The site on the small subunit of bacterial acetolactate synthase posed a problem of mixed charge. Its helices, strand and loops carried many carboxylates, with lysines and a few nonpolar side chains among them. Water solvates charged groups well, so a binder covering this surface had to offer them suitable partners in return.

Target sequence: MLQLNKLVDVIHAKDHSTDDAITRELALFKVGCSVEERTEVLQITEVFRGKTVDISEATITIEATGTTEKMDALESLLSKFDLKEMVRTGKVVMARGNEPT

Starting antibody Fv: VH: QVQLVQSGGEVKKPGASVKVSCKASGYTFKLHVISWVRQAPGQGLEWMGWIDPKDGDTKYAQKVQGRVSMTIDTHTSTANMELRSLRSDDTAVYYCAKGNRGGPGGGFHISLDVWGQGTTVTVSS VL: DVVMTQSPLSLPVTLGQPASISCRSSQSLVDSDGYTLLSWFQQRPGQSPRRLIYKASYRSSGVPDRFSGSGSGTDFTLKISRVEAEDVGVYYCMQGLQDPLTFGGGTKVEIK

Modelled complex:
Amino acid sequence: MLQLNKLVDVIHAKDHSTDDAITRELALFKVGCSVEERTEVLQITEVFRGKTVDISEATITIEATGTTEKMDALESLLSKFDLKEMVRTGKVVMARGNEPT
Amino acid sequence: QVQLVQSGGEVKKPGASVKVSCKASGYTFKLHVISWVRQAPGQGLEWMGWIDPKDGDTKYAQKVQGRVSMTIDTHTSTANMELRSLRSDDTAVYYCAKGNRGGPGGGFHISLDVWGQGTTVTVSS
Amino acid sequence: DVVMTQSPLSLPVTLGQPASISCRSSQSLVDSDGYTLLSWFQQRPGQSPRRLIYKASYRSSGVPDRFSGSGSGTDFTLKISRVEAEDVGVYYCMQGLQDPLTFGGGTKVEIK
Repeated sequence: MLQLNKLVDVIHAKDHSTDDAITRELALFKVGCSVEERTEVLQITEVFRGKTVDISEATITIEATGTTEKMDALESLLSKFDLKEMVRTGKVVMARGNEPT
Repeated sequence: QVQLVQSGGEVKKPGASVKVSCKASGYTFKLHVISWVRQAPGQGLEWMGWIDPKDGDTKYAQKVQGRVSMTIDTHTSTANMELRSLRSDDTAVYYCAKGNRGGPGGGFHISLDVWGQGTTVTVSS
Repeated sequence: DVVMTQSPLSLPVTLGQPASISCRSSQSLVDSDGYTLLSWFQQRPGQSPRRLIYKASYRSSGVPDRFSGSGSGTDFTLKISRVEAEDVGVYYCMQGLQDPLTFGGGTKVEIK
């Protein structure tokens, strides 16, 4: 919950000493899960402030945004389930302030 | 749908090698390990090893250590298993199966949820 | 290595009646997250194995609810509440907790 947000902030600061920039990534995760696993998958989604963009009897599809480190953490937590598909944009980068990208 | 489609059956002589391929579809290939399991005629299931498509890491069962090589072609989503120095007791049906990777903390959470159709390898003189 | 022991080795059953298969592990199958890493597979004659149950009691997608798994620690049971003709085959338990992955010896289910 709040621990992941603090970790993301620390990692972000360490990654950008002189070329500080805004970076974001979007990911979609298609998670195969049993009825018994569904609640846990949804709880993980909420912790990462993701969105459920599709639900079927056998799958939940999650959209999440944030840093690459956040997407890596989410992928790792979802690996305990049948993570059927994952699509990630990779970093989208924009310079801060008036600096052109 | 998730599918693992294996190469066709083979007849080999003792001392030869065999390579069995396993083409995956319907899921993101790098997200799951591929295990190889064999079954001798009339016998149970024997795990041979796994390969992780993400980084090519492998683990082999001791019984086949030194004779087996598992490889990945990520471009074609194909896992390959080669067994060298074949003996008659290598006669078996060889299966590939996918399993989820272990979660954070390093455990092995392999459940073999989807299996290939099997490849019969017959070793005879 | 974790030894998996199944009983019985052969299980003749009557259509419509319940069947029960036992599996024991030589050590606990509970992982650090509290999951019990025990799976059950069905292998019909001439076919590849099909996963029925994982994490001891979770039914795989598409598996009829007449199949149920139970147990924890080292003692596990697969139950078929009402055996159908298509349930003929060999059933295997497997532990996924540690390498090498190990299977039980199998239980052959036949119609009487």

Binder residues are marked HC (heavy chain) or LC (light chain), unmarked residues belong to the target, and numbering is sequential along each chain. All structures and binding effects described here were predicted by computation, and none was measured.

In the starting model, HC Y27, HC T28, HC L31 and HC H32 lay along the target strand from D82 to M86. LC Y54, LC K55 and LC Y58 gathered around E37, while LC D33 paired with K80. Each variant was made from the best design so far, called the working design, and compared with it.

## Variant 1

HC P104R + LC Y35K scored above the starting design and became the working design. In CDR-L1, the tyrosine's hydrogen bond to E40 gave way to a lysine salt bridge, a natural match for a carboxylate. In CDR-H3, the proline had rested against S76 and L77, whereas the arginine found no lasting partner.

Elsewhere, HC H109 settled against K80 and HC I110 against F81 and D82, while HC H32 stopped packing against L83 and HC N100 lost its hydrogen bond to the K80 backbone. The new charge pair may have helped, but its effect could not be separated from the other changes.

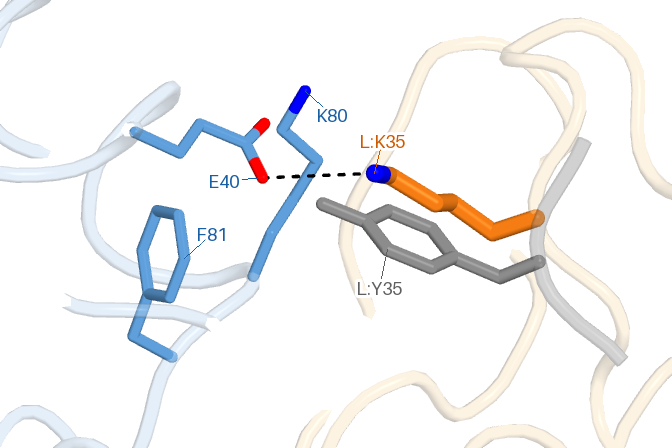
LC Y35K is shown with target E40, K80 and F81, the old side chain in gray, the new one in orange and the target residues in blue. In every panel, a dashed line is a polar contact in that particular model; a bond that most other predictions lack is treated as absent in the text.

## Variant 2

LC D33Y + LC Y58H was predicted to be very harmful. The aspartate had formed a salt bridge with K80, and the original tyrosine had lain across E36 and E37. The variant could not be placed reliably, so its contacts were unknown, although leaving K80 without its countercharge was a plausible cost.

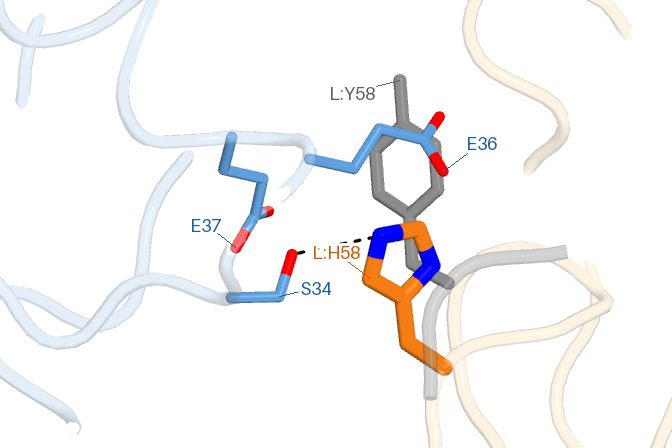
LC Y58H is shown beside target S34, E36 and E37.

## Variant 3

HC K30V + HC G102E + LC Y54W scored far below the working design, with no dependable model of the complex. HC K30 had only grazed M86, as HC G102 had S79 and K80. LC Y54, a framework residue, had been more involved, hydrogen bonding to S34 and E37 and leaning on the latter. Tryptophan lacks that hydroxyl, and replacing glycine restricts a loop's backbone, so either change might have contributed.

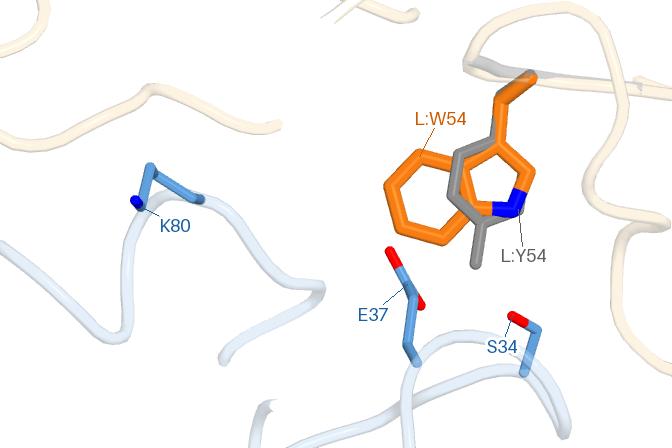
LC Y54W is overlaid on the earlier design's pose, with target S34, E37 and K80.

## Variant 4

The prediction for LC D33S + LC K55I + LC Y58I was strongly harmful, and no clear binding mode emerged. LC D33 had paired with K80, LC K55 had paired with E37 and hydrogen bonded to the K80 backbone, and LC Y58 had covered E36 and E37. Neither serine nor isoleucine can form a salt bridge, which suggested a loss of charge complementarity.

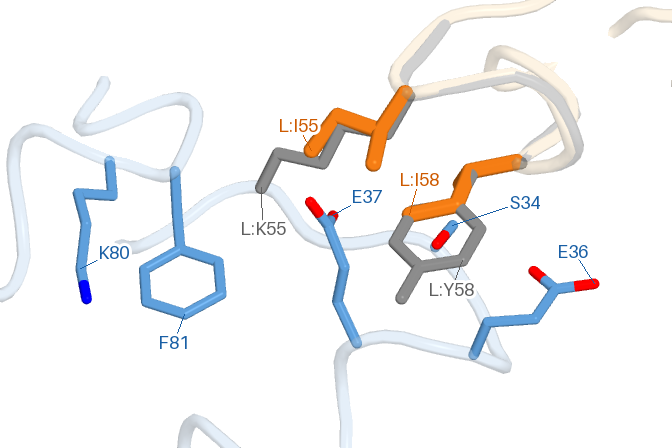
LC Y58I + LC K55I is laid onto the earlier design's pose, near target S34, E36, E37, K80 and F81.

## Variant 5

With HC G102S + LC S61K, the Fv scored far below the working design. The glycine had merely brushed S79 and K80, and the original serine A58. Such light contacts did not explain the result, and the variant's position on the target was uncertain. CDR-H3 may have needed glycine's small size or backbone freedom.

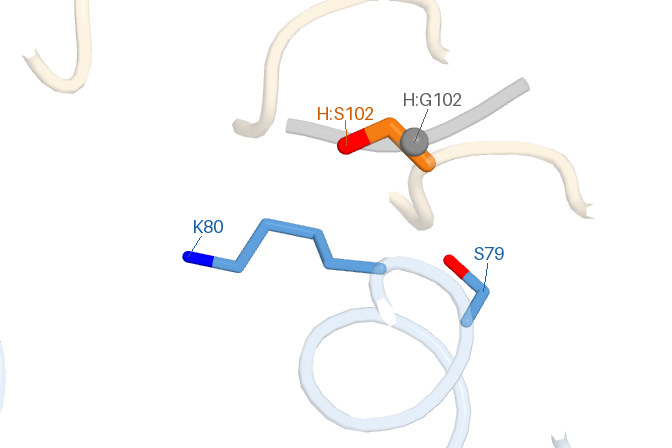
HC G102S is superimposed on the earlier design's pose beside target S79 and K80.

## Variant 6

HC R104M + HC I110K + LC Y58L was predicted to be harmless, scoring about level with the working design, and was not kept. Unlike the unengaged arginine, the methionine nestled against A73 and S76 and made a backbone hydrogen bond to S76. The lysine, however, gave up the isoleucine's packing against K80, F81 and D82.

Leucine covered E36 and E37 as tyrosine had, so an aromatic ring appeared dispensable there, although LC Y54 lost its hydrogen bond to S34. Gains and losses may have cancelled.

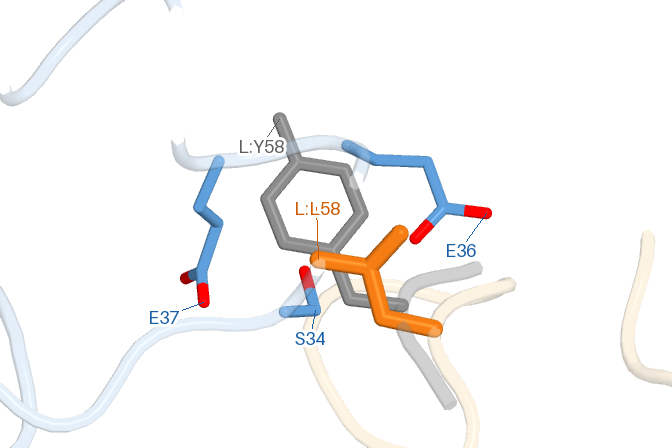
LC Y58L is drawn with target S34, E36 and E37.

## Variant 7

HC Y27F + LC Y54K scored far below the working design and yielded no trustworthy pose. Phenylalanine retained the ring that had rested on K84, making it the milder swap chemically. Lysine offered E37 an opposite charge, but replaced the ring that had packed against it and the hydroxyl suited to bonding with S34 and E37. Charge may have been a poor substitute for that geometry.

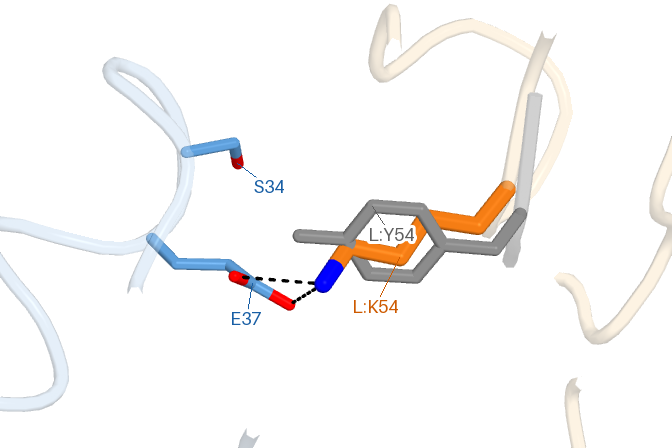
LC Y54K appears next to target S34 and E37.

## Variant 8

A large harmful effect was predicted for HC G26S + LC D33Q. The glycine had made no stable target contact, while the aspartate had been paired with K80. Glutamine can hydrogen bond to lysine but is neutral and longer than aspartate. With the new complex unresolved, the missing charge was a reasonable suspect, though an effect on the shape of CDR-H1 remained possible.

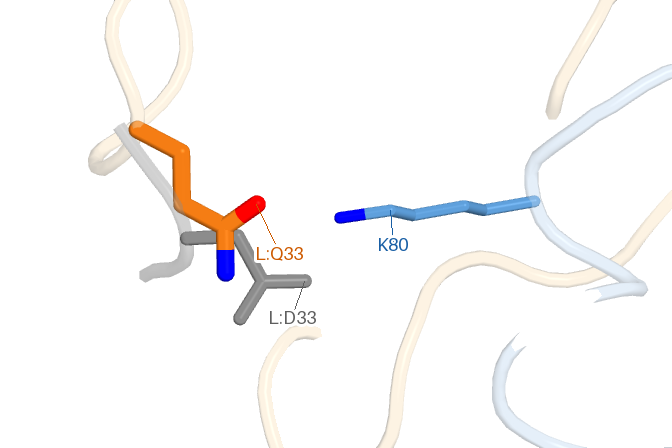
LC D33Q is shown with target K80.

## Variant 9

HC N100Q + LC D33T also scored far below the working design, and its placement was unreliable. In the working design the asparagine had hydrogen bonded to the S79 backbone, a contact that an extra methylene could have put out of register. Threonine removed the charge facing K80. Every replacement of LC D33 had now accompanied a large drop, though always alongside another swap.

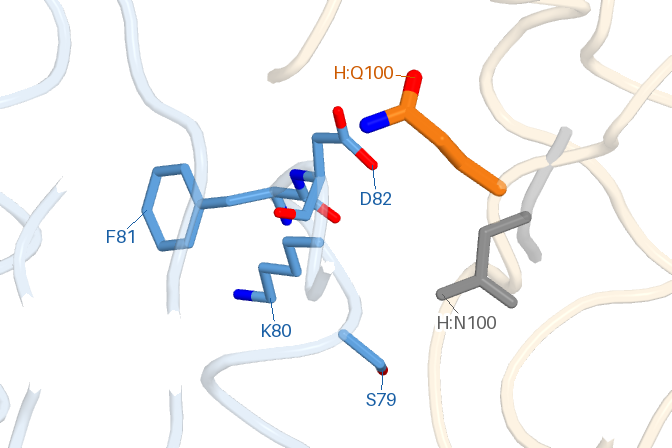
HC N100Q is drawn among target S79, K80, F81 and D82.

## Variant 10

LC Y58R + LC R59F was predicted to be very harmful. The tyrosine had packed against E36 and E37, while the neighbouring arginine had only skimmed S34 and E36. The swaps roughly reversed the order of ring and positive charge in CDR-L2, and no convincing complex resulted. Since net charge was unchanged, the placement of these groups probably mattered.

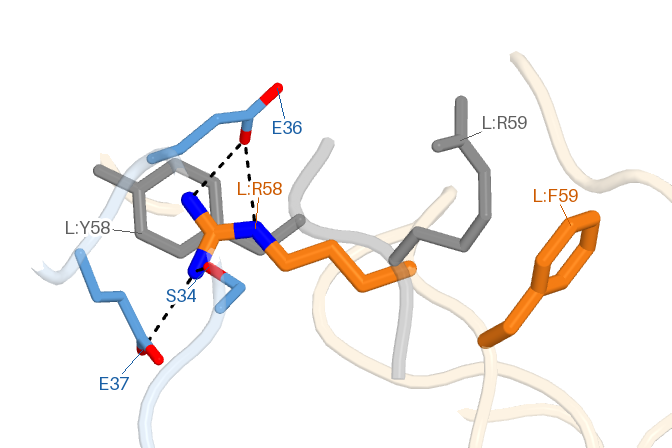
LC Y58R + LC R59F is shown with target S34, E36 and E37.

## Variant 11

HC H32Q + LC S61M scored far above the working design and replaced it. The histidine had leaned on D82 and hydrogen bonded to the L83 backbone. Glutamine kept that backbone bond and added one to D82, a role suited to its flexible amide. In CDR-L2, methionine packed against A58, which the short serine had scarcely reached.

CDR-H3 adjusted as well. HC N100 packed against K80 and regained the hydrogen bond to its backbone, and HC R101 bonded to S79 main chain to main chain. HC H109 left K80, and HC I110 left F81 and D82. Both swaps made chemical sense, and neither could be credited alone.

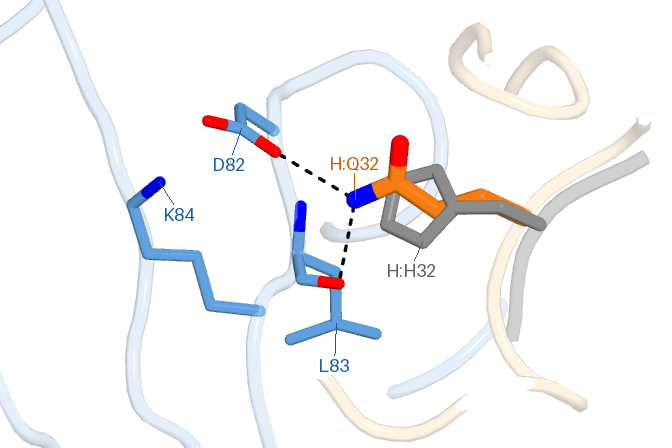
HC H32Q appears beside target D82, L83 and K84.

## Variant 12

HC Y27I + HC G102N + LC Y54N scored far below the new working design, without a credible pose. The swaps removed the ring lying on K84, enlarged a glycine at the fringe of S76, S79 and K80, and shortened the side chain bonded to S34 and E37. Asparagine is polar, but it probably could not match tyrosine's reach or packing surface.

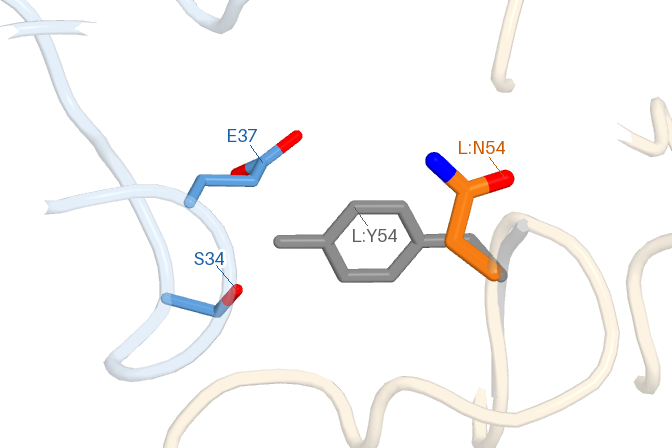
LC Y54N is overlaid on the earlier design's pose with target S34 and E37.

## Variant 13

Together, HC L31I + LC S57H + LC Y58A were predicted to be strongly harmful. The leucine had fitted against L83, E85 and M86, the serine had lightly touched E36, and the tyrosine had covered E36 and E37. Isoleucine branches closer to the backbone and alanine offers little surface, so packing may have suffered in both chains. No reliable structure was available to confirm this.

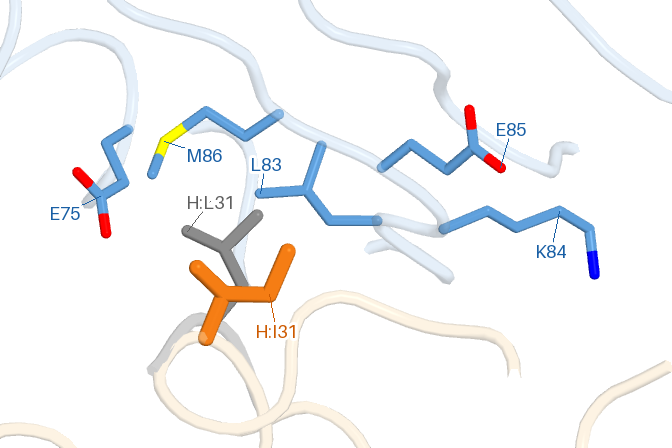
HC L31I is shown with target E75, L83, K84, E85 and M86.

## Variant 14

HC Y27Q + HC Q32W + HC N100Q scored far below the working design and left the binding mode undetermined. The tyrosine had rested on K84, the original glutamine had bonded to D82 and the L83 backbone, and the asparagine had engaged K80. Bulky tryptophan seemed unlikely to reproduce the amide's bonds, but any of these swaps could have disturbed the fit along this stretch.

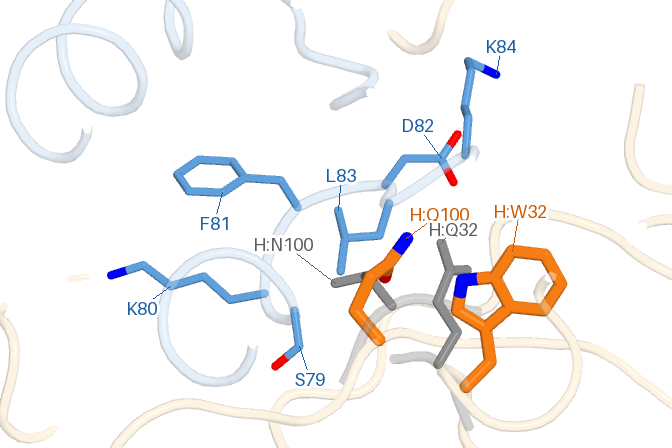
HC N100Q + HC Q32W is drawn with target S79, K80, F81, D82, L83 and K84.

## Variant 15

HC D55N + HC N100P + HC R104P was predicted to be helpful, and all three swaps were kept. HC P100 gave up the asparagine's packing and hydrogen bond at K80 and instead lay against F81, a suitable nonpolar partner for its ring. HC P104 restored the starting residue and its packing against S76 and L77, which arginine had only grazed.

The prolines may also have steadied CDR-H3. HC position 55 made no persistent target contact before or after, so contacts did not reveal any part it played.

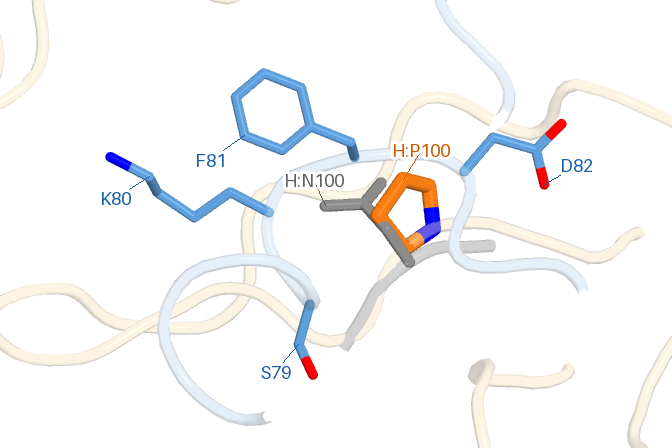
HC N100P is shown among target S79, K80, F81 and D82.

## The resulting design

Variant 15 was the best overall and scored far above the start, with a moderately confident predicted interface. Its net swaps were HC H32Q + HC D55N + HC N100P + LC Y35K + LC S61M.

Final sequence: VH: QVQLVQSGGEVKKPGASVKVSCKASGYTFKLQVISWVRQAPGQGLEWMGWIDPKNGDTKYAQKVQGRVSMTIDTHTSTANMELRSLRSDDTAVYYCAKGPRGGPGGGFHISLDVWGQGTTVTVSS VL: DVVMTQSPLSLPVTLGQPASISCRSSQSLVDSDGKTLLSWFQQRPGQSPRRLIYKASYRSMGVPDRFSGSGSGTDFTLKISRVEAEDVGVYYCMQGLQDPLTFGGGTKVEIK

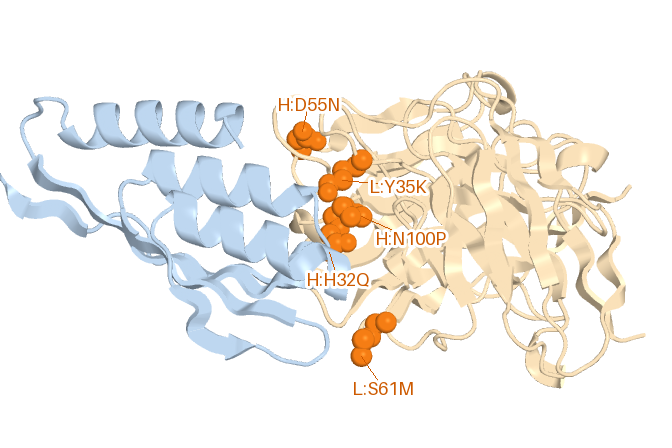
The whole final complex is shown with the target in pale blue, the binder in pale orange and the side chains that differ from the start as orange spheres.

## What the target asked of a binder

The predictions favored well-placed countercharges: LC D33 for K80, LC K35 for E40, LC K55 for E37, HC K54 for E75 and HC K98 for D82. They also favored polar groups of the right reach, namely the amide of HC Q32 at D82 and L83 and the phenol of LC Y54 at S34 and E37. Main-chain hydrogen bonds joined HC T28 to K84, and HC R101 and HC G102 to S79.

The preferred packing came from a ring at HC Y27, leucine at HC L31, prolines at HC P100 and HC P104, and a long nonpolar side chain at LC M61. LC Y58 covered E36 and E37, and leucine was its only replacement in a variant that held level.

The predictions argued against neutralizing LC D33, enlarging HC G102, or replacing HC Y27 or LC Y54. Each of these changes recurred in variants that scored far lower, although none was tested alone.